# Fitting a minibinder to a HEPN domain-containing protein

The binder covers a mostly helical surface of its target, a HEPN domain-containing protein from Alphaproteobacteria. Small and nonpolar side chains mix there with charged ones, and neighbouring loops add arginine and lysine.

Target sequence: MDLPVYSGEGVAPADVMRLAAEYHEAAELLHKQRRKGEPISLAPCRFVALHAIELYLNAFLLMKGVDHKALRALQHNLADRAQRAQETSLVLRQGTLSHLMDRSSREYLITRYSPELPATLPQLTRLMATLKDLATKVSATAANTKQTRGRQPF

The starting design is a helical minibinder of 74 residues: NNEMEDDELQLFILFFLFDILDEVAKNGLQGLKGIIDRILDEIMEFARKKFPDDEDFIEMVEEVIEEIRRLLNQ

Predicted starting complex, target first:
Amino acid sequence: MDLPVYSGEGVAPADVMRLAAEYHEAAELLHKQRRKGEPISLAPCRFVALHAIELYLNAFLLMKGVDHKALRALQHNLADRAQRAQETSLVLRQGTLSHLMDRSSREYLITRYSPELPATLPQLTRLMATLKDLATKVSATAANTKQTRGRQPF
Amino acid sequence: NNEMEDDELQLFILFFLFDILDEVAKNGLQGLKGIIDRILDEIMEFARKKFPDDEDFIEMVEEVIEEIRRLLNQ
């Protein structure tokens, strides 16, 4: 009997998409209720948004045939995930790609360990925009994948 | 359809503002303040006219514009 080495091992891309969407909705809710004069109050939104981003990228890579072991090897590196996704035809806005490649790993570390760094606006707004662009593009890929499974009326 | 989707237009606006913010933050564009302020005014007016009921989007635009102006006044 094996305990999962990676909790998401064997999970289907659609299930990862559903989980990503739940965290995305939670991030939107936290964003609406943020207290702008209290930078530490932004940290939960930022953390949840970054996790949703990771899950959307995982879902996309799984749809493209990357296995769970390879995903685990990327740890929490969003830049490597984004690079791999681009290599397998995910088309993101240049600003989204730049954010993921240049900023997201430091942002993820800061959010987990240094919640008192207050110089993150407009970074939260940019993070939410990056999440929205990614969610839209990955969702479109999922819809196209389902259409190629022979749901033809004939 | 012939138009950019509303979500894509909103992202275009926000990422254009992020590009301005990044450039101002890197280069301290004091000599361009008048031009940048005018561009920011036009972006805000367009966003309010096009998306008057999307309070979250309008707030996001306002926040980025406010930060750009803050850096320009340093």
């Amino acid at each position: 009997m094996d305990l999962p080495v990676y909790s998401g091992e064997g999970v289907a891309p659609a299930d990862v998409m559903r989980l990503a969407a739940e965290y995305h909705e939670a991030a939107e809710l936290l964003h609406k209720q943020r207290r702008k004069g209290e930078p530490i109050s932004l940290a939960p939104c930022r953390f949840v948004a970054l996790h949703a981003i990771e899950l959307y990228l995982n879902a996309f890579l799984l749809m493209k045939g990357v296995d769970h072991k390879a995903l685990r090897a990327l740890q929490h590196n969003l830049a490597d995930r984004a690079q791999r996704a681009q290599e397998t035809s995910l088309v993101l806005r240049q600003g989204t790609l730049s954010h993921l490649m240049d900023r997201s790993s430091r942002e993820y570390l800061i959010t987990r360990y240094s919640p008192e760094l207050p110089a993150t606006l407009p970074q939260l707004t940019r993070l939410m925009a990056t999440l929205k662009d990614l969610a839209t593009k990955v969702s479109a890929t999922a819809a196209n994948t389902k259409q190629t499974r022979g749901r033809q009326p004939f | 359809n012939n138009e950019m989707e509303d979500d894509e237009l909103q992202l275009f606006i926000l990422f254009f503002l992020f590009d301005i913010l990044d450039e101002v933050a890197k280069n301290g564009l004091q000599g361009l303040k008048g031009i940048i302020d005018r561009i920011l005014d036009e972006i805000m007016e367009f966003a309010r006219k096009k998306f008057p009921d999307d309070e979250d989007f309008i707030e996001m635009v306002e926040e980025v514009i406010e930060e750009i102006r803050r850096l320009l006044n340093q």

All structures and outcomes here are computed rather than measured, with each mutation's effect inferred from how its predicted interface is rated. Every mutant is made from the current lead, initially the starting design, and compared with it. Residues belong to the binder unless assigned to the target.

## Mutant 1

What happens on changing Phe15 to Val in helix 1?

Prediction: The mutant ranks worse. Phe15 rests against target Arg93, Gly95, Thr96 and Ala129, whereas the valine version has no reliable placement. A short, branched side chain probably cannot span this patch.

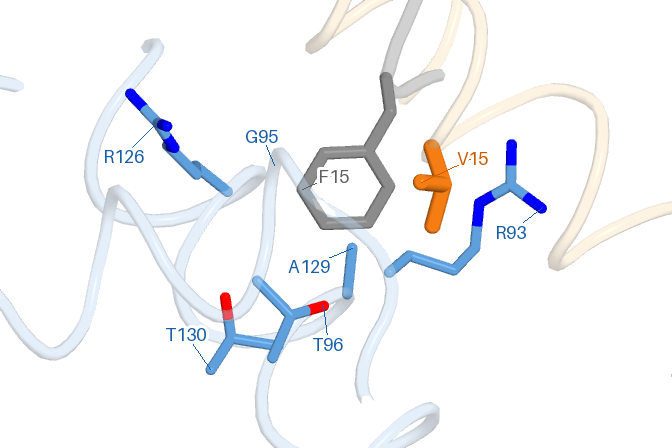
Phe15 to Val beside target Arg93, Gly95, Thr96 and Ala129, with the old side chain gray, the new one orange and target residues blue. Each close-up shows one of several predicted models, with close polar atoms joined by dashes; the text follows the consensus of the predictions, so the two can differ.

## Mutant 2

How do Asp7 to Ala and Leu11 to Asp, both in helix 1, fare together?

Prediction: The modelled interface deteriorates. Asp7 forms a salt bridge with target Lys132, and Leu11 nestles among target Arg93, Ala129, Lys132 and Asp133. The mutant's position is uncertain, and either removing the bridge or putting charge into a packed site could be responsible.

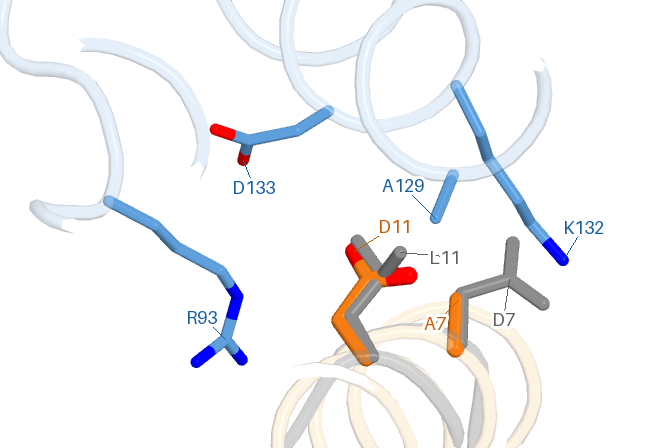
Asp7 to Ala and Leu11 to Asp, overlaid near target Arg93, Ala129, Lys132 and Asp133.

## Mutant 3

What does Leu11 to Glu do alone?

Prediction: It ranks worse, and no dependable complex emerges. Glutamate would replace leucine's nonpolar packing with a negative charge beside target Asp133, a likely source of repulsion.

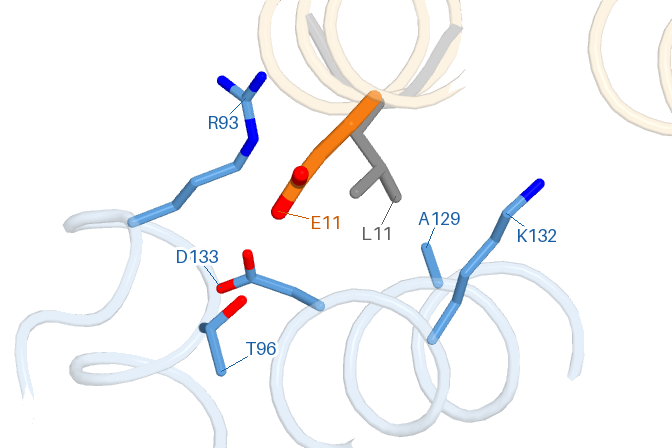
Leu11 to Glu, overlaid near target Arg93, Ala129, Lys132 and Asp133.

## Mutant 4

In helix 3, what follows from Val64 to Phe?

Prediction: The ranking is worse. Valine sits against target Thr125, while the mutant cannot be placed reliably. There may be too little room for a ring.

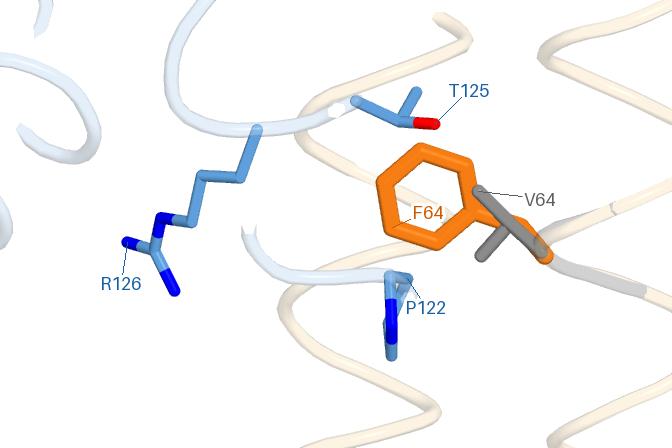
Val64 to Phe, overlaid near target Pro122, Thr125 and Arg126.

## Mutant 5

How does Phe46 to Ile, in helix 2, compare?

Prediction: It ranks worse, with an uncertain docking position. Phe46 has no consistent contact with the target, so contacts do not explain this. The ring may support the binder's own fold.

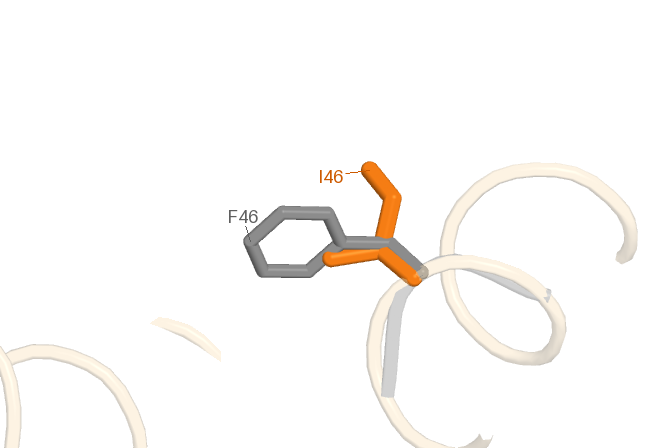
Phe46 to Ile, overlaid on the earlier pose, with no target residue close enough to draw.

## Mutant 6

What is the effect of Glu67 to Ile in helix 3?

Prediction: The modelled interface deteriorates. Glu67 lies against target Pro122, and no trustworthy arrangement is found with isoleucine. Although more hydrophobic, its branched side chain may fit less easily than flexible glutamate.

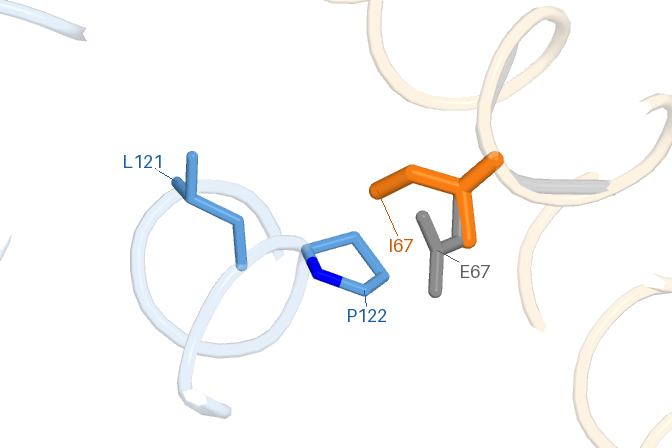
Glu67 to Ile, overlaid near target Leu121 and Pro122.

## Mutant 7

Where does Phe15 to Gln rank?

Prediction: Worse than the current lead, and without a settled position on the target. Glutamine reaches further than valine but is polar, and probably cannot replace the ring's flat contact over target Gly95 and Thr96.

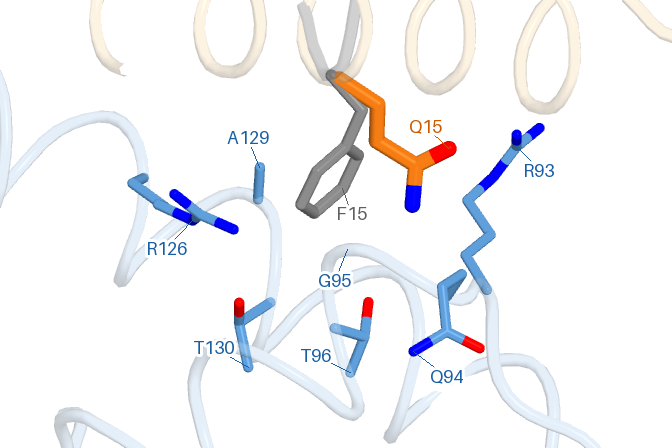
Phe15 to Gln, overlaid near target Arg93, Gly95, Thr96 and Ala129.

## Mutant 8

What comes of pairing Glu8 to Gln with Phe15 to Trp in helix 1?

Prediction: The pair ranks worse. Glu8 makes a salt bridge and a backbone hydrogen bond with target Arg93, despite lying near the target's negative Asp133. Glutamine gives up the charge, and tryptophan may crowd the Phe15 site. The complex is uncertain, and the two effects cannot be separated.

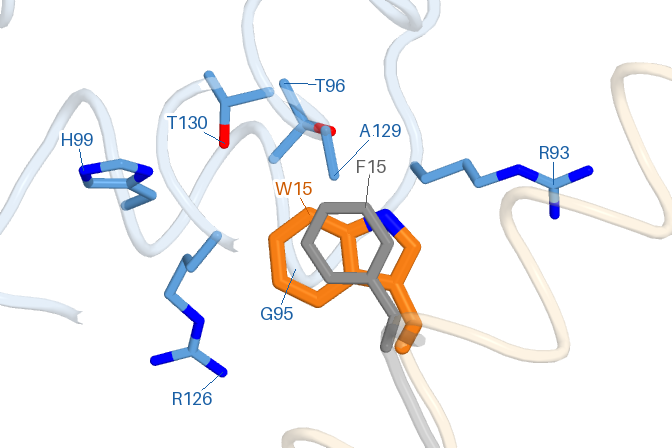
Phe15 to Trp beside target Arg93, Gly95, Thr96 and Ala129.

## Mutant 9

How does Glu8 to Trp fare alone?

Prediction: The modelled interface deteriorates, leaving no clear placement. Tryptophan removes the like-charge pairing with target Asp133, but losing the bridge to target Arg93 or adding bulk apparently costs more.

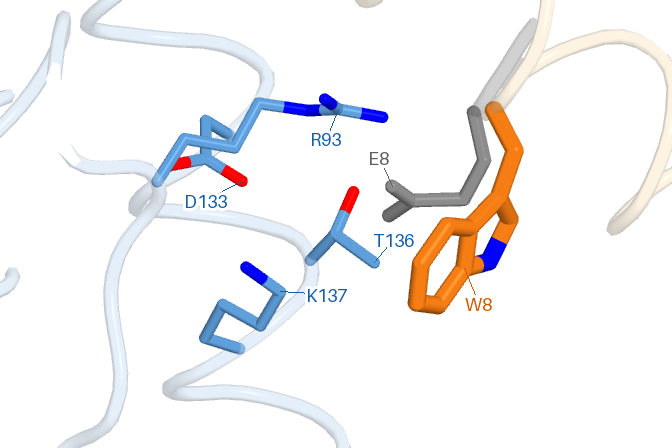
Glu8 to Trp, overlaid near target Arg93, Asp133, Thr136 and Lys137.

## Mutant 10

What about Leu21 to Met in helix 1?

Prediction: This mutant ranks worse. Leucine touches target Pro122, while the methionine version docks unreliably. Both are nonpolar, so leucine's shape or lower flexibility may matter.

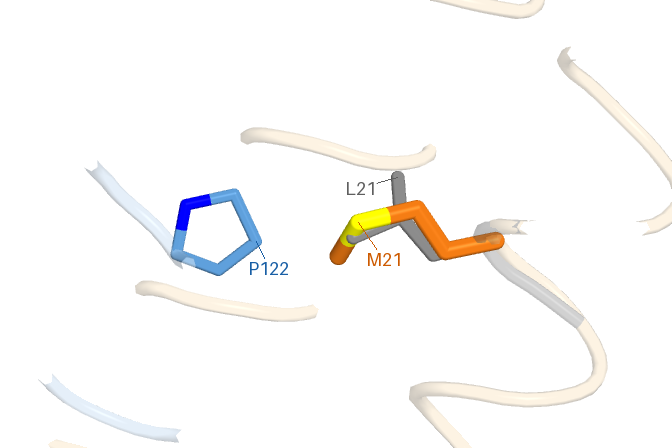
Leu21 to Met, overlaid near target Pro122.

## Mutant 11

What does Glu59 to Met do in helix 3?

Prediction: It ranks far better and becomes the current lead. Glu59 forms salt bridges with target Arg34 and Lys36, whereas methionine only grazes that arginine. Elsewhere, binder Glu66 gains a bridge to target Lys36, and binder Gln10 loses its hydrogen bond to target Lys132.

These contacts do not readily explain so large a gain. Methionine may ease repulsion within a very acidic helix while favoring its helical shape.

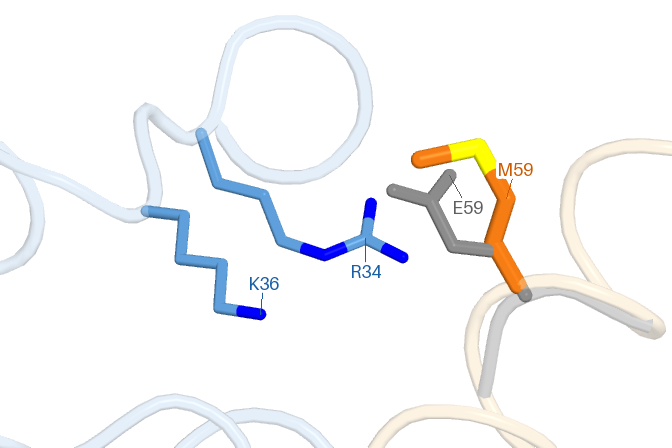
Glu59 to Met beside target Arg34 and Lys36.

## Mutant 12

How does Asp7 to Lys in helix 1 combine with Glu63 to Asp in helix 3?

Prediction: The modelled interface deteriorates sharply, and no credible complex remains. Lysine would turn the bridge with target Lys132 into a meeting of positive charges. Glu63 bridges to target Arg34, touches target Leu121 and hydrogen-bonds to target Thr125, contacts that shorter aspartate might not all reach. Neither mutation can be blamed alone.

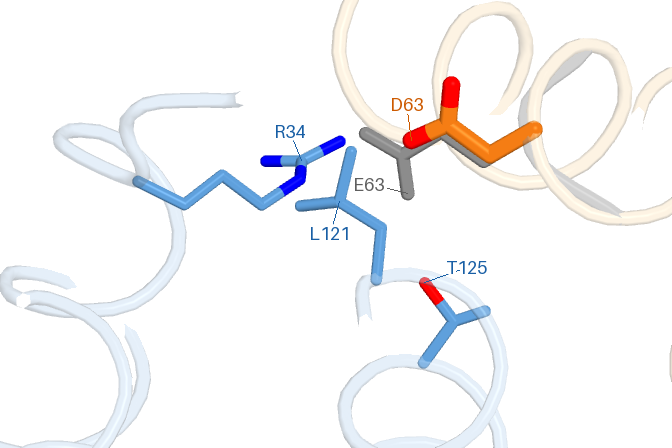
Glu63 to Asp, overlaid near target Arg34, Leu121 and Thr125.

## Mutant 13

What if Glu63 to Asp comes with Phe12 to Asp in helix 1?

Prediction: This pair ranks better, and both mutations join Met59 in the current lead. Where Phe12 only brushes target Arg93, Asp12 forms a salt bridge. Asp63 loses the hydrogen bond to target Thr125, keeps its contacts with target Arg34 and Leu121, and adds a bridge to target Lys36.

Binder Met4, Glu8 and Gln10 gain contacts with target Thr136, Lys137 and Lys132, respectively, while binder Leu11 and Asp22 lose theirs with target Ala129 and Arg103. Better charge matching with the target's loops is a plausible cause, though neither mutation is isolated.

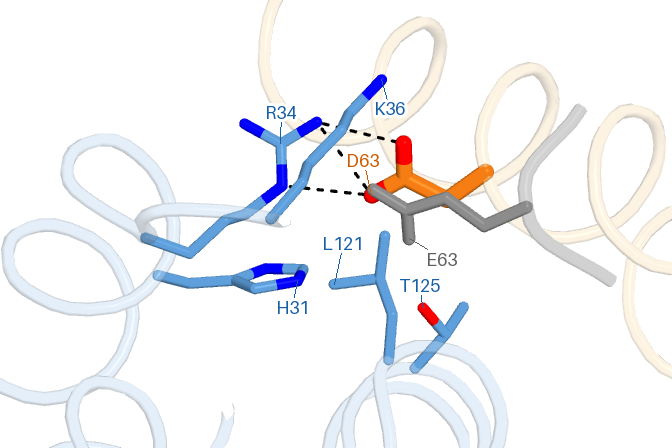
Glu63 to Asp beside target Arg34, Lys36, Leu121 and Thr125.

## Mutant 14

What does Asp7 to Lys do by itself in this background?

Prediction: The ranking is about unchanged, so the current lead keeps Asp7. Lysine gives up the packing and bridge with target Lys132 and leans on target Thr136, perhaps in compensation. Both mutations of mutant 12 are now present without the penalty, suggesting that their effect depends on position 12.

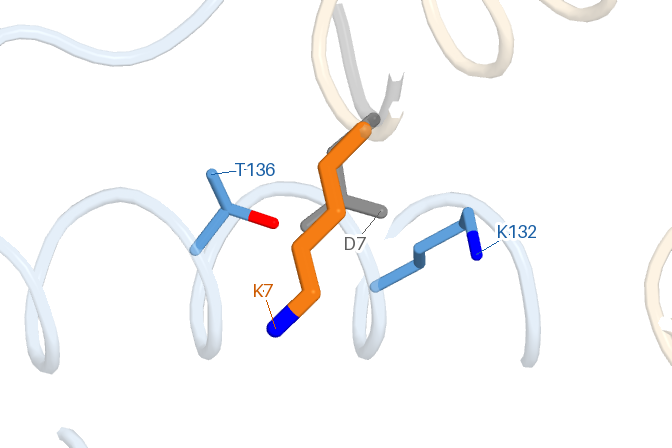
Asp7 to Lys beside target Lys132 and Thr136.

## Mutant 15

What results from Phe15 to Arg in helix 1 plus Glu66 to Val in helix 3?

Prediction: The mutant ranks far worse and cannot be positioned with confidence. Arginine would replace the ring with a positive charge beside target Arg93, and valine cannot keep the bridge to target Lys36. Earlier mutants make position 15 a suspect, but both changes may contribute.

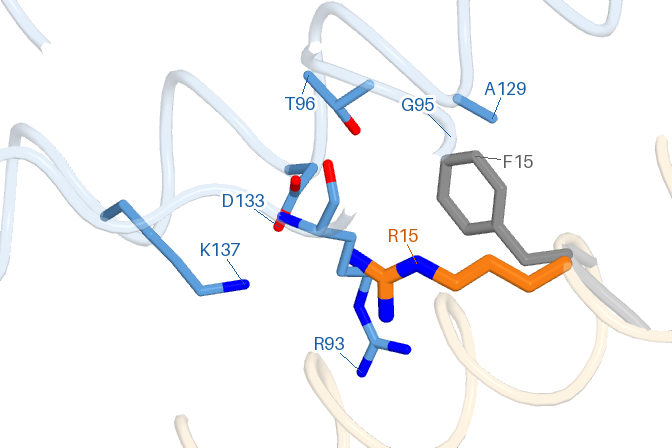
Phe15 to Arg, overlaid near target Arg93, Gly95, Thr96 and Ala129.

## Mutant 16

How does Glu8 to Tyr compare?

Prediction: The modelled interface deteriorates. Glu8 now bridges to target Arg93 and Lys137, and tyrosine trades these bridges and the backbone hydrogen bond for packing against target Thr136 and Lys137. Binder Met4, Asp7 and Leu11 also lose packing contacts. As with tryptophan, a ring seems a poor substitute for this charge.

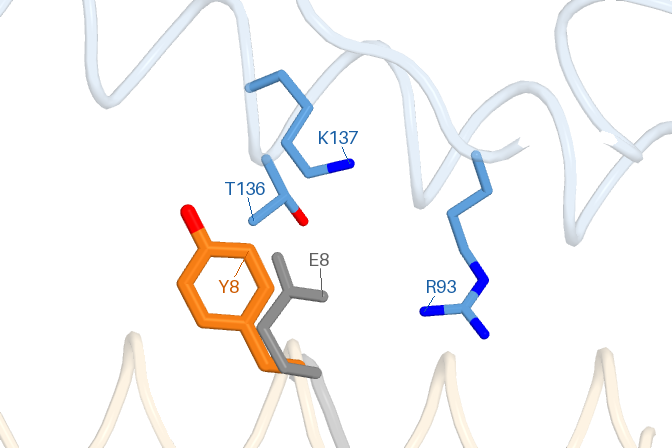
Glu8 to Tyr beside target Arg93, Thr136 and Lys137.

## Mutant 17

What happens with Asp56 to Leu in helix 3?

Prediction: The modelled interface improves, making this the current lead. Asp56 bridges to target Lys32 in the starting design, but by this stage merely sits near the like charge of target Glu28. Leucine lies against target Glu28, His31 and Lys32, probably relieving repulsion while covering their carbon-rich parts. Binder Phe18 also gains a backbone hydrogen bond with target Arg126.

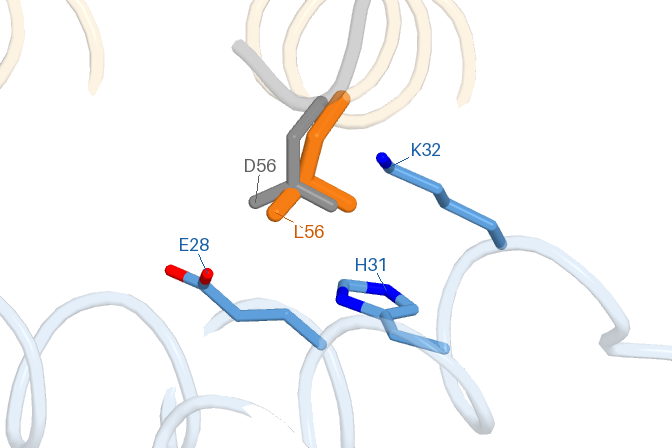
Asp56 to Leu beside target Glu28, His31 and Lys32.

## What this target wants from a binder

Mutant 17 is the best design overall, combining Phe12 to Asp, Asp56 to Leu, Glu59 to Met and Glu63 to Asp. It ranks far better than the start, and its interface is predicted with confidence.

Final sequence: NNEMEDDELQLDILFFLFDILDEVAKNGLQGLKGIIDRILDEIMEFARKKFPDDELFIMMVEDVIEEIRRLLNQ

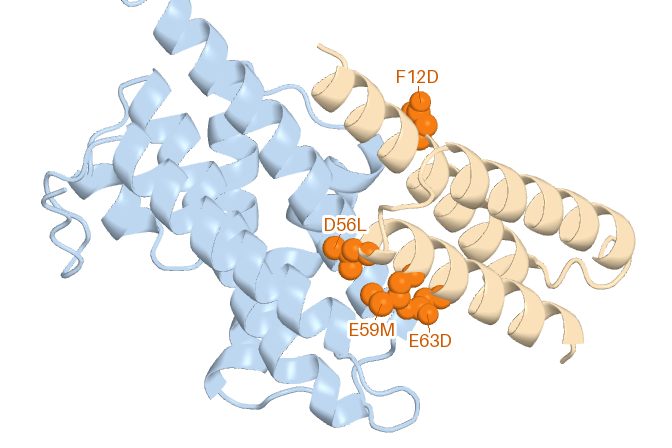
The final complex, with the target pale blue, the binder pale orange and side chains that differ from the start as orange spheres.

On helix 1, the predictions favor nonpolar packing flanked by acids. Leu11, Phe15 and the untested Phe18 cover the surface around target Arg93 and Ala129, while Glu8 and Asp12 pair with that arginine. Asp7 bridges to target Lys132 but appears replaceable in at least one background.

On helix 3, they favor nonpolar Leu56 and Met59, both of which lie against target His31 and Lys32 in the final model, with Met60 packing alongside. Acids at 63 and 66 meet the target loop carrying Arg34 and Lys36. Compact Val64 suits target Thr125, and Glu67 rests on target Pro122.

The predictions argue against replacing Phe15 or placing an acid at 11, a ring at 8 or 64, or isoleucine at 67. They also favor keeping Leu21 and Phe46, where even nonpolar substitutes rank worse. Although this target surface is rich in positive charge, acids are favored only at particular sites, and nonpolar side chains rank better at 56 and 59.